Edits to a minibinder against alpha-1,2-fucosyltransferase

Target, alpha-1,2-fucosyltransferase: MIIVRLIGGLGNQMFQYATGRRLAHNYKTELKLDIQDFKGYTLRNYDLNHFNIVENFATTADLSRVLLHSDGLAVKIFKHIIRNIPRVQAIEYIKEKEFSFQQDILDLPDDVYLDGYWQSEKYFLDVEDILRKEFSIVNPLTLRSKDIAGQIKDCESVSIHVRRGDYVSDPKTNSVHGVCGPEYYRAAIDMISAEIDNPNFYVFSDDPEWACRNIKPDAPTIYVRRDDCSKDYEDICLMSICKHHIIANSSFSWWGAWLNENPEKIVIAPKKWFNSKNMDTQDLLPDKWHKL

Starting binder: MAKYLRKFKSGNYDDQDFKDFAKKAVRYTDDRKRRGDDDNDSEEMKELREALGYFFRYLQKKARAKDSEEWKIREGL

Modelled complex:
């Protein structure tokens, strides 16, 4: 049994699922999702239910078998209680130690609990075909989104993602993550326009008013607006069917670009993802992607 | 076991409730081991396992609070 802890936004949940899914596939064992962090007073929702995933939730009984890796009397007491329950297979707690890819995670045994963000394709690249099938929406697109999808398929479509919301408004998030400024988008648009004949840009943003004012390619541009029925996961779907991608420093648009399986895609990503000097992104961004 | 499980499910608990649960759980499981009782399908065992799942979550949240700066970097991505 492989249990994966789900925490954070949709893009974070996709990395966590993908890492657990690969281990479960290799052992031909159950994958269970620990969604307990989304219960109660939370700022995030469990969102993987919109995709055609292997959806199986860890129970509180499953979690009772997980041997925590922490020092302290309470943890020792917890382990003592578990050891005195006969014929119960223990589950080893695996905590991600660093941002960079840890190759020993690929060789983990069965019966593990994964606690991390796992932000690298290197954890799941060997099952990429499975993941691209499973990260497909289960419900039909809204009528507006279907119309946009038809346009995207019929042109040299380029997705542009603008992440500003909490990156601008939350001081802690702002202090950790930079914001992609107009200069990044201008450079990325110029680069793609030099490579592609007749590009059509599709702009996705959590701040559509800023995007309309500041992201102005010298080419046909559509600012994709969500209506009351549209959901965030539709935007990943629409981005993934574009031919090429300009992403933000966000896991959301990282997945939008990654799900496109065309080897001829051009992906432009920001070189700087963090204001913090101590975060190496060499494993986050696939080598084939252009960093600006 | 039912008493503690109801407290944990409601979210109306404190650190002392987990300390008291842990003492009772140790006594219960040590006594079962002494008697050779390995029936894991009883109602009391089901209640214990569910309550241990809440205890796991409580301990995990306390450990995460120590690592909050690193996890904020990762969560915001």
């Amino acid at each position: 049994m492989i249990i994966v802890r789900l925490i954070g936004g949709l893009g974070n949940q996709m990395f966590q699922y993908a890492t657990g899914r690969r281990l479960a596939h290799n052992y031909k064992t159950e994958l269970k999702l620990d969604i307990q962090d989304f219960k109660g007073y939370t700022l995030r929702n469990y969102d993987l239910n919109h995709f055609n995933i292997v959806e199986n939730f860890a129970t509180t009984a499953d979690l009772s078998r997980v041997l925590l890796h922490s020092d302290g009397l309470a943890v020792k007491i917890f382990k003592h209680i578990i050891r005195n329950i006969p014929r119960v297979q223990a589950i080893e707690y695996i905590k991600e130690k660093e941002f960079s890819f840890q190759q020993d995670i690929l060789d983990l045994p069965d019966d593990v609990y994964l606690d991390g963000y796992w932000q690298s394709e290197k954890y799941f690249l060997d099952v990429e075909d499975i993941l691209r099938k499973e990260f497909s929406i289960v419900n039909p697109l809204t009528l507006r989104s279907k119309d946009i999808a038809g346009q995207i398929k019929d042109c040299e479509s380029v997705s542009i993602h603008v992440r500003r919301g909490d990156y601008v408004s939350d001081p802690k998030t702002n202090s950790v993550h930079g914001v992609c400024g107009p200069e990044y988008y201008r450079a990325a648009i110029d680069m793609i326009s030099a490579e592609i004949d007749n590009p059509n840009f599709y702009v996705f943003s959590d701040d559509p008013e800023w995007a309309c004012r500041n992201i102005k390619p010298d080419a046909p541009t559509i600012y994709v607006r969500r209506d009351d029925c549209s959901k965030d996961y539709e935007d990943i779907c629409l981005m993934s069917i574009c031919k090429h991608h300009i992403i933000a420093n966000s896991s959301f648009s990282w997945w939008g670009a990654w799900l496109n399986e065309n080897p001829e895609k051009i992906v432009i990503a920001p070189k700087k993802w963090f204001n913090s000097k101590n975060m190496d992104t060499q494993d986050l961004l696939p080598d084939k992607w252009h960093k600006l | 076991m039912a008493k503690y499980l109801r407290k944990f499910k409601s979210g109306n608990y404190d650190d002392q409730d987990f300390k008291d649960f842990a003492k009772k759980a140790v006594r219960y499981t040590d006594d079962r081991k002494r008697r050779g009782d390995d029936d894991n399908d009883s109602e009391e065992m089901k209640e214990l396992r569910e309550a241990l799942g809440y205890f796991f979550r409580y301990l995990q949240k306390k450990a995460r609070a120590k690592d909050s700066e690193e996890w904020k970097i990762r969560e915001g991505l």

All structures and binding effects described here are computational predictions, not experimental measurements.

The first design changes binder lysine 33 to glutamine and arginine 49 to lysine, and computed binding is essentially unchanged. Before and after, position 33 only grazes target Asn84 and position 49 the helix around target Ser64, which may explain the tolerance. The starting sequence remains the current lead.

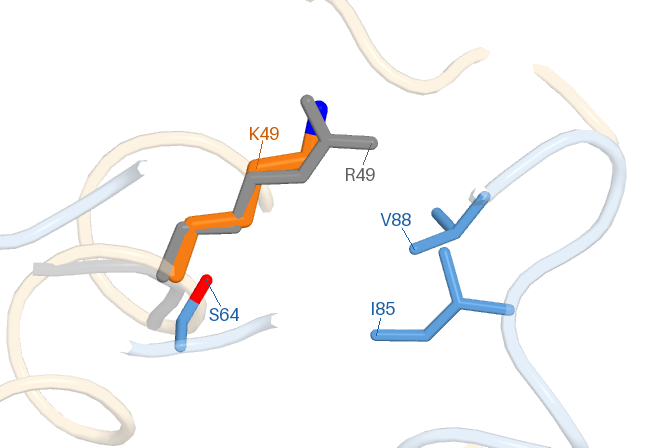
Arginine 49 to lysine beside target Ser64, Ile85 and Val88, with the old side chain gray, the new one orange and target residues blue. These views use one predicted model apiece and draw its polar contacts as dashes; the text goes by what most predictions agree on, which may be fewer bonds.

With phenylalanine 56 changed to histidine and glutamate 75 to glutamine, computed binding goes down. Binder Phe56 sits among target Leu63, Val66, Leu68, Phe78, Tyr93 and Tyr113, whereas histidine hydrogen-bonds to the Leu63 backbone but loses Val66 and both tyrosines. Binder Gln75 retains contact with target Asn12 and Tyr117. A polar ring in a hydrophobic pocket is a plausible cause, although the edits are not separated.

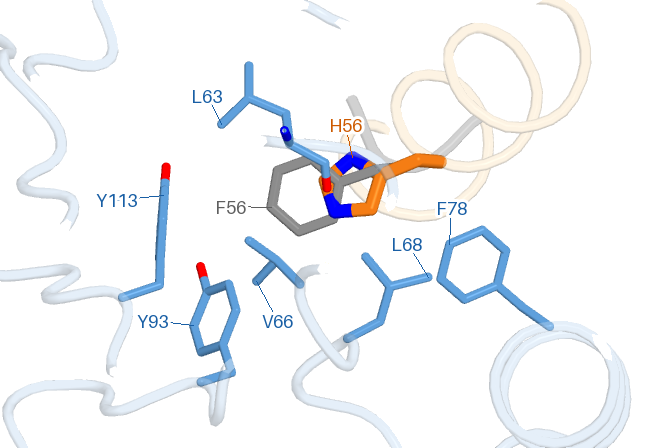
Phenylalanine 56 to histidine among target Leu63, Val66, Leu68, Phe78, Tyr93 and Tyr113.

Changing alanine 25 to isoleucine, aspartate 67 to asparagine and glutamate 70 to valine is predicted to impair binding greatly. Binder position 25 still meets target Ile81, and Val70 gains contact with target Met279, but neutral Asn67 loses the salt bridge to target Lys95. Binder Trp71 also parts from target Lys95 and Asp115, so loosening around that lysine may contribute.

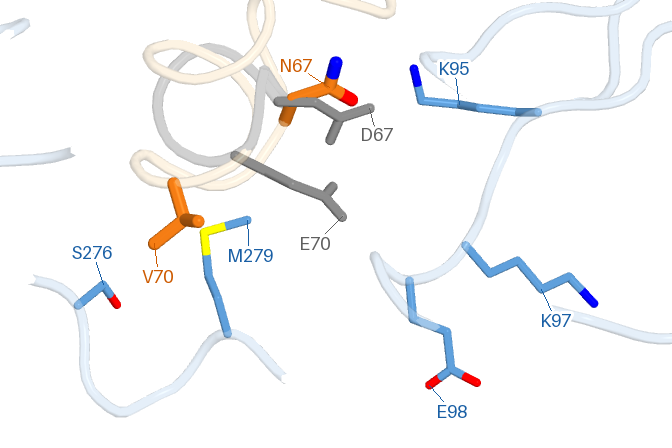
Glutamate 70 to valine and aspartate 67 to asparagine near target Lys95, Glu98 and Met279.

Arginine 49 to glutamine with glutamate 75 to aspartate leaves computed binding about level, and neither edit is kept. Binder Gln49 adds a backbone hydrogen bond to target Ser64, and Asp75 keeps its charge while hydrogen-bonding to target Tyr117. These gains may be offset as binder Ile73 loses its packing against target Phe274 and Met279.

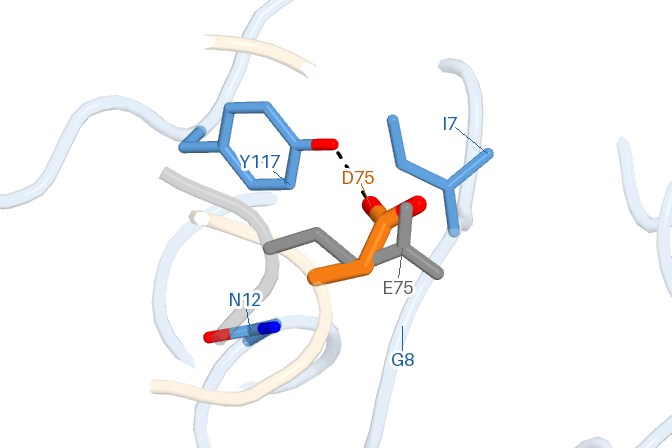
Glutamate 75 to aspartate beside target Asn12 and Tyr117.

A design combining alanine 25 to tyrosine, arginine 57 to glutamate and lysine 72 to tryptophan is far inferior by the score. It cannot be placed reliably on the target, so its contacts are unknown. In the current lead, Arg57 pairs with target Asp34 and Asp37, which could repel a glutamate, but either new aromatic ring might also fit poorly.

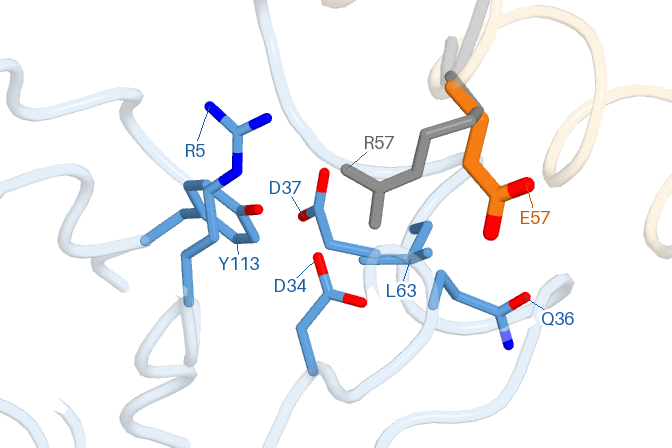
Arginine 57 to glutamate, laid onto the earlier design's pose, near target Arg5, Asp34 and Asp37.

After the edits phenylalanine 56 to isoleucine, tryptophan 71 to valine and arginine 74 to histidine, computed binding goes down sharply. Again the modelled complex is too uncertain to interpret. All three original residues look like anchors: Phe56 fills its hydrophobic pocket, Trp71 lies across target Lys95 and Asp115 through Tyr117, and Arg74 bonds to target Glu96 and Gln119. Their individual contributions are unresolved.

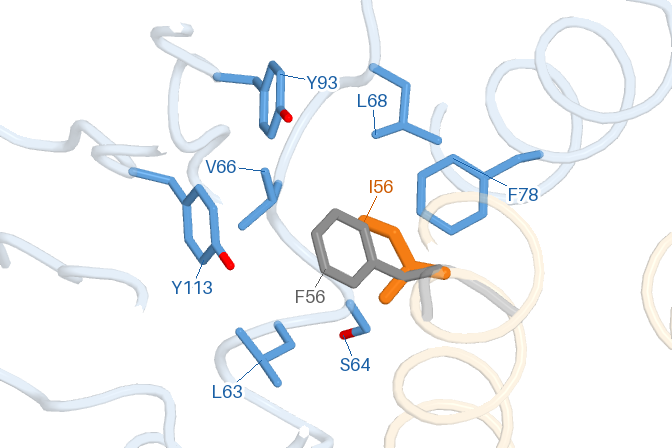
Phenylalanine 56 to isoleucine among target Leu63, Phe78, Tyr93 and Tyr113.

Together, arginine 49 to methionine, glutamine 60 to arginine and glycine 76 to alanine are predicted to improve binding, and this design becomes the current lead. Binder Gln60 hydrogen-bonds to target Tyr93 and Tyr113; arginine keeps the latter bond and adds salt bridges to target Asp34 and Asp37, despite lying near target Arg5. Binder Ala76 gains a backbone hydrogen bond to target Arg163 and may steady its helix, while Met49 makes only glancing contact. No single edit can take the credit.

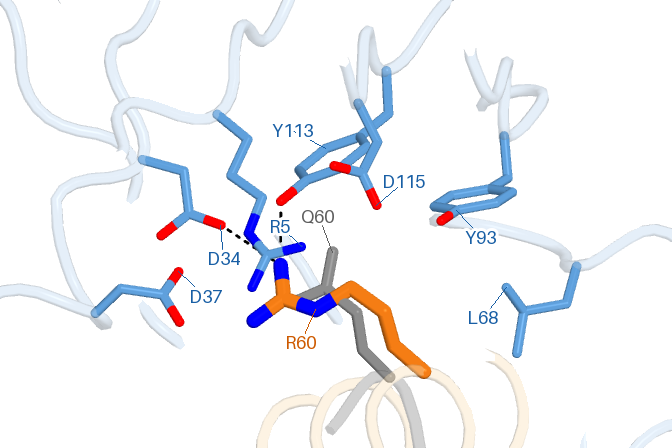
Glutamine 60 to arginine near target Arg5, Asp34, Asp37, Tyr93 and Tyr113.

Methionine 45 to phenylalanine with glutamate 75 to serine is inferior to the current lead by the score. Binder position 45 still rests on target Ile85, and position 75 still engages target Asn12 and Tyr117. Binder Asp30 loses a hydrogen bond to target Asn84, but the contacts offer no clear explanation.

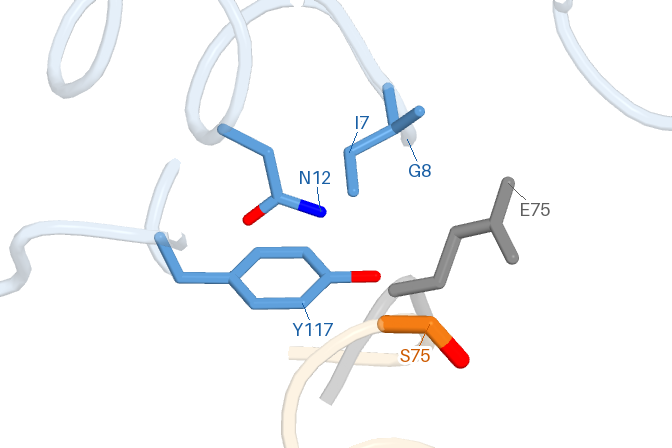
Glutamate 75 to serine beside target Asn12 and Tyr117.

On changing leucine 52 to serine and tyrosine 54 to asparagine, computed binding goes down steeply. Binder Leu52 nestles against target Ser64, Phe78 and Ile81, and Tyr54 against target Thr60. The smaller, polar replacements scarcely reach these partners, suggesting a costly loss of nonpolar packing.

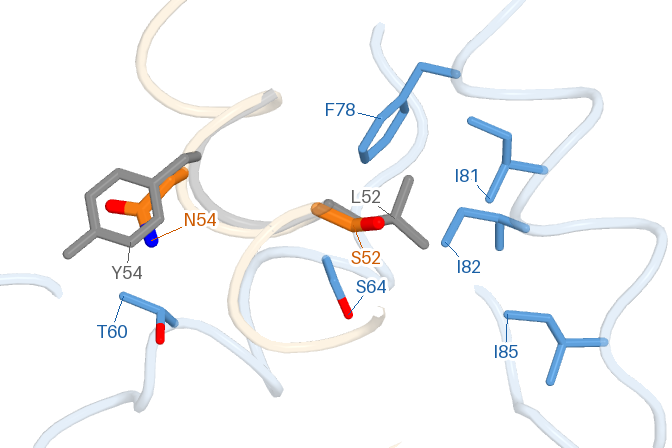
Leucine 52 to serine and tyrosine 54 to asparagine near target Thr60, Ser64, Phe78 and Ile81.

Arginine 60 to leucine with glutamate 75 to aspartate makes little difference to computed binding, and the current lead stands. Binder Leu60 keeps the packing against target Arg5 and Tyr93 but gives up the salt bridges, while Asp75 again hydrogen-bonds to target Tyr117. Binder Arg57 takes over the pairing with target Asp34 and Asp37, which may compensate.

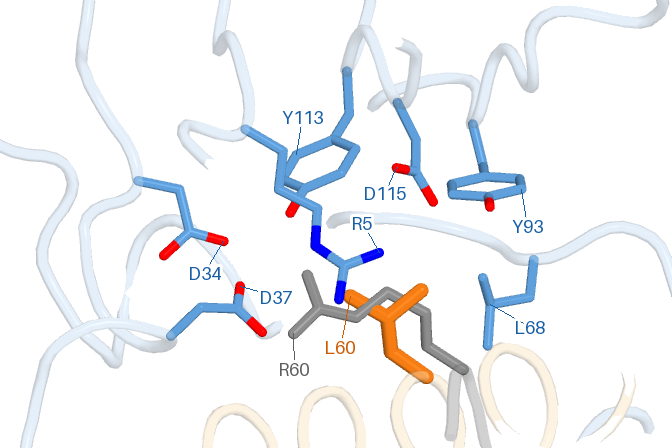
Arginine 60 to leucine near target Arg5, Asp34, Asp37 and Tyr93.

The edits methionine 49 to tyrosine and glutamate 50 to phenylalanine are predicted to impair binding severely. Binder Tyr49 lies against target Ile85 and Val88, which methionine only brushes, and Phe50 extends its position's contact from target Thr60 to Ala61. Although binder Thr29 loses target Ile85, the contacts do not account for so large a drop.

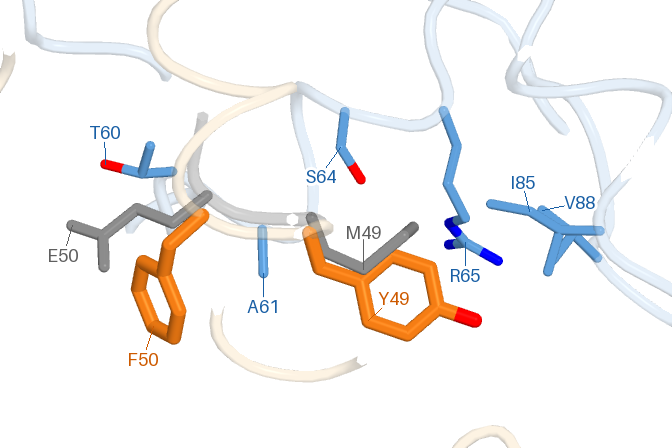
Methionine 49 to tyrosine and glutamate 50 to phenylalanine near target Thr60, Ala61, Ile85 and Val88.

Phenylalanine 55 to tryptophan plus phenylalanine 56 to tyrosine gives a design far inferior by the score. Binder Trp55 reaches beyond target Phe78 to Ala74 and Ile77, while binder Leu59 loses target Ala74 and Val75. Binder Tyr56 trades packing against target Tyr93 and Tyr113 for a hydrogen bond to the latter. The added bulk, the hydroxyl or both may disturb a close hydrophobic fit.

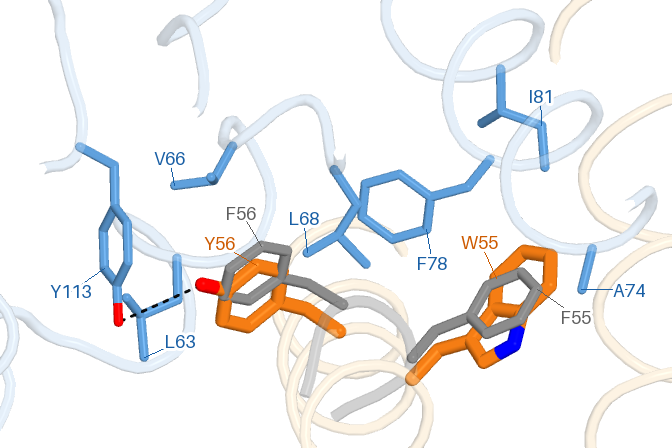
Phenylalanine 55 to tryptophan and phenylalanine 56 to tyrosine near target Leu63, Ala74, Phe78 and Tyr113.

With methionine 45 changed to tryptophan and leucine 52 to tyrosine, computed binding goes down greatly. Binder Trp45 stays on target Ile85, but Tyr52 loses target Phe78 and Ile81, keeping only Ser64. Binder Ala25, Thr29 and Asp38 also lose packing, so the larger rings may push this region out of place.

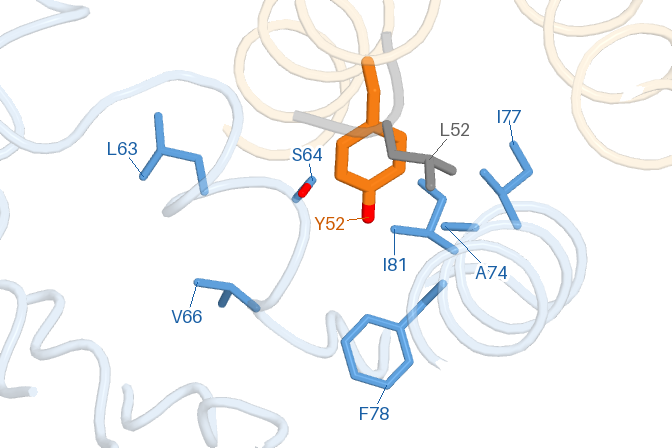
Leucine 52 to tyrosine beside target Ser64, Phe78 and Ile81.

Arginine 57 to leucine plus arginine 64 to aspartate gives a design superior by the score, and both edits are kept. Binder Arg64 sits against the likewise positive target Arg5, whereas aspartate forms a salt bridge with it, though near target Asp37 and Asp115. Binder Leu57 preserves the arginine's packing against target Gln36 and Leu63. Turning repulsion into attraction is a plausible reason, but neither edit is tested alone.

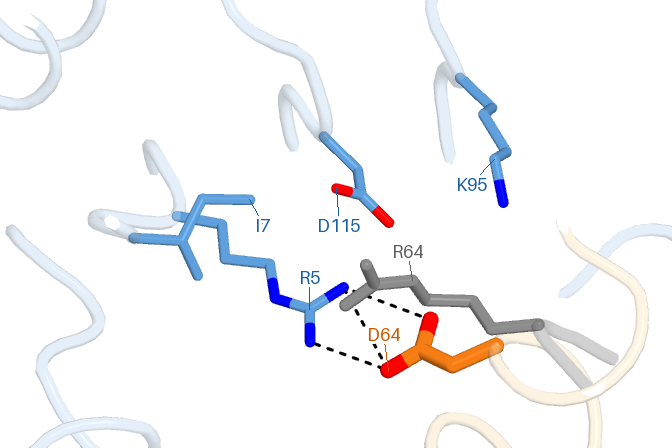
Arginine 64 to aspartate near target Arg5, Lys95 and Asp115.

The best design overall carries Met49, Leu57, Arg60, Asp64 and Ala76 and is predicted to bind far better than the starting binder.

Final binder: MAKYLRKFKSGNYDDQDFKDFAKKAVRYTDDRKRRGDDDNDSEEMKELMEALGYFFLYLRKKADAKDSEEWKIREAL

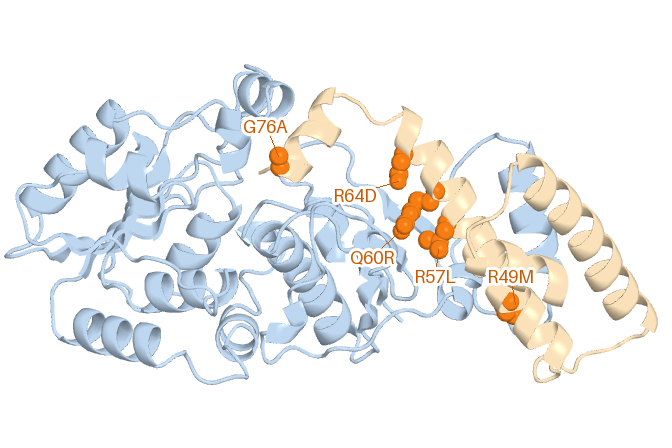
The final complex, with the target pale blue, the binder pale orange and side chains that differ from the start as orange spheres.

The predictions favor a closely fitted hydrophobic face, with binder Leu52, Phe55, Phe56 and Leu59 around target Phe78. They also favor complementary charges: binder Arg60 toward target Asp34 and Asp37 (leucine is tolerated when binder Arg57 takes that role), binder Asp64 toward target Arg5 alongside a neutral Leu57 on the binder, and binder Asp67 toward target Lys95. Near the binder's C terminus, the favored designs retain aromatic Trp71, cationic Arg74 and nonpolar Ile73 and Leu77, with a small residue at 76 and an acidic one at 75. Judging from edits made only in combination, the predictions disfavor shrinking the anchors or making them more polar, and introducing larger aromatic side chains at binder positions 45, 49, 50, 52 and 55, even where they add contacts.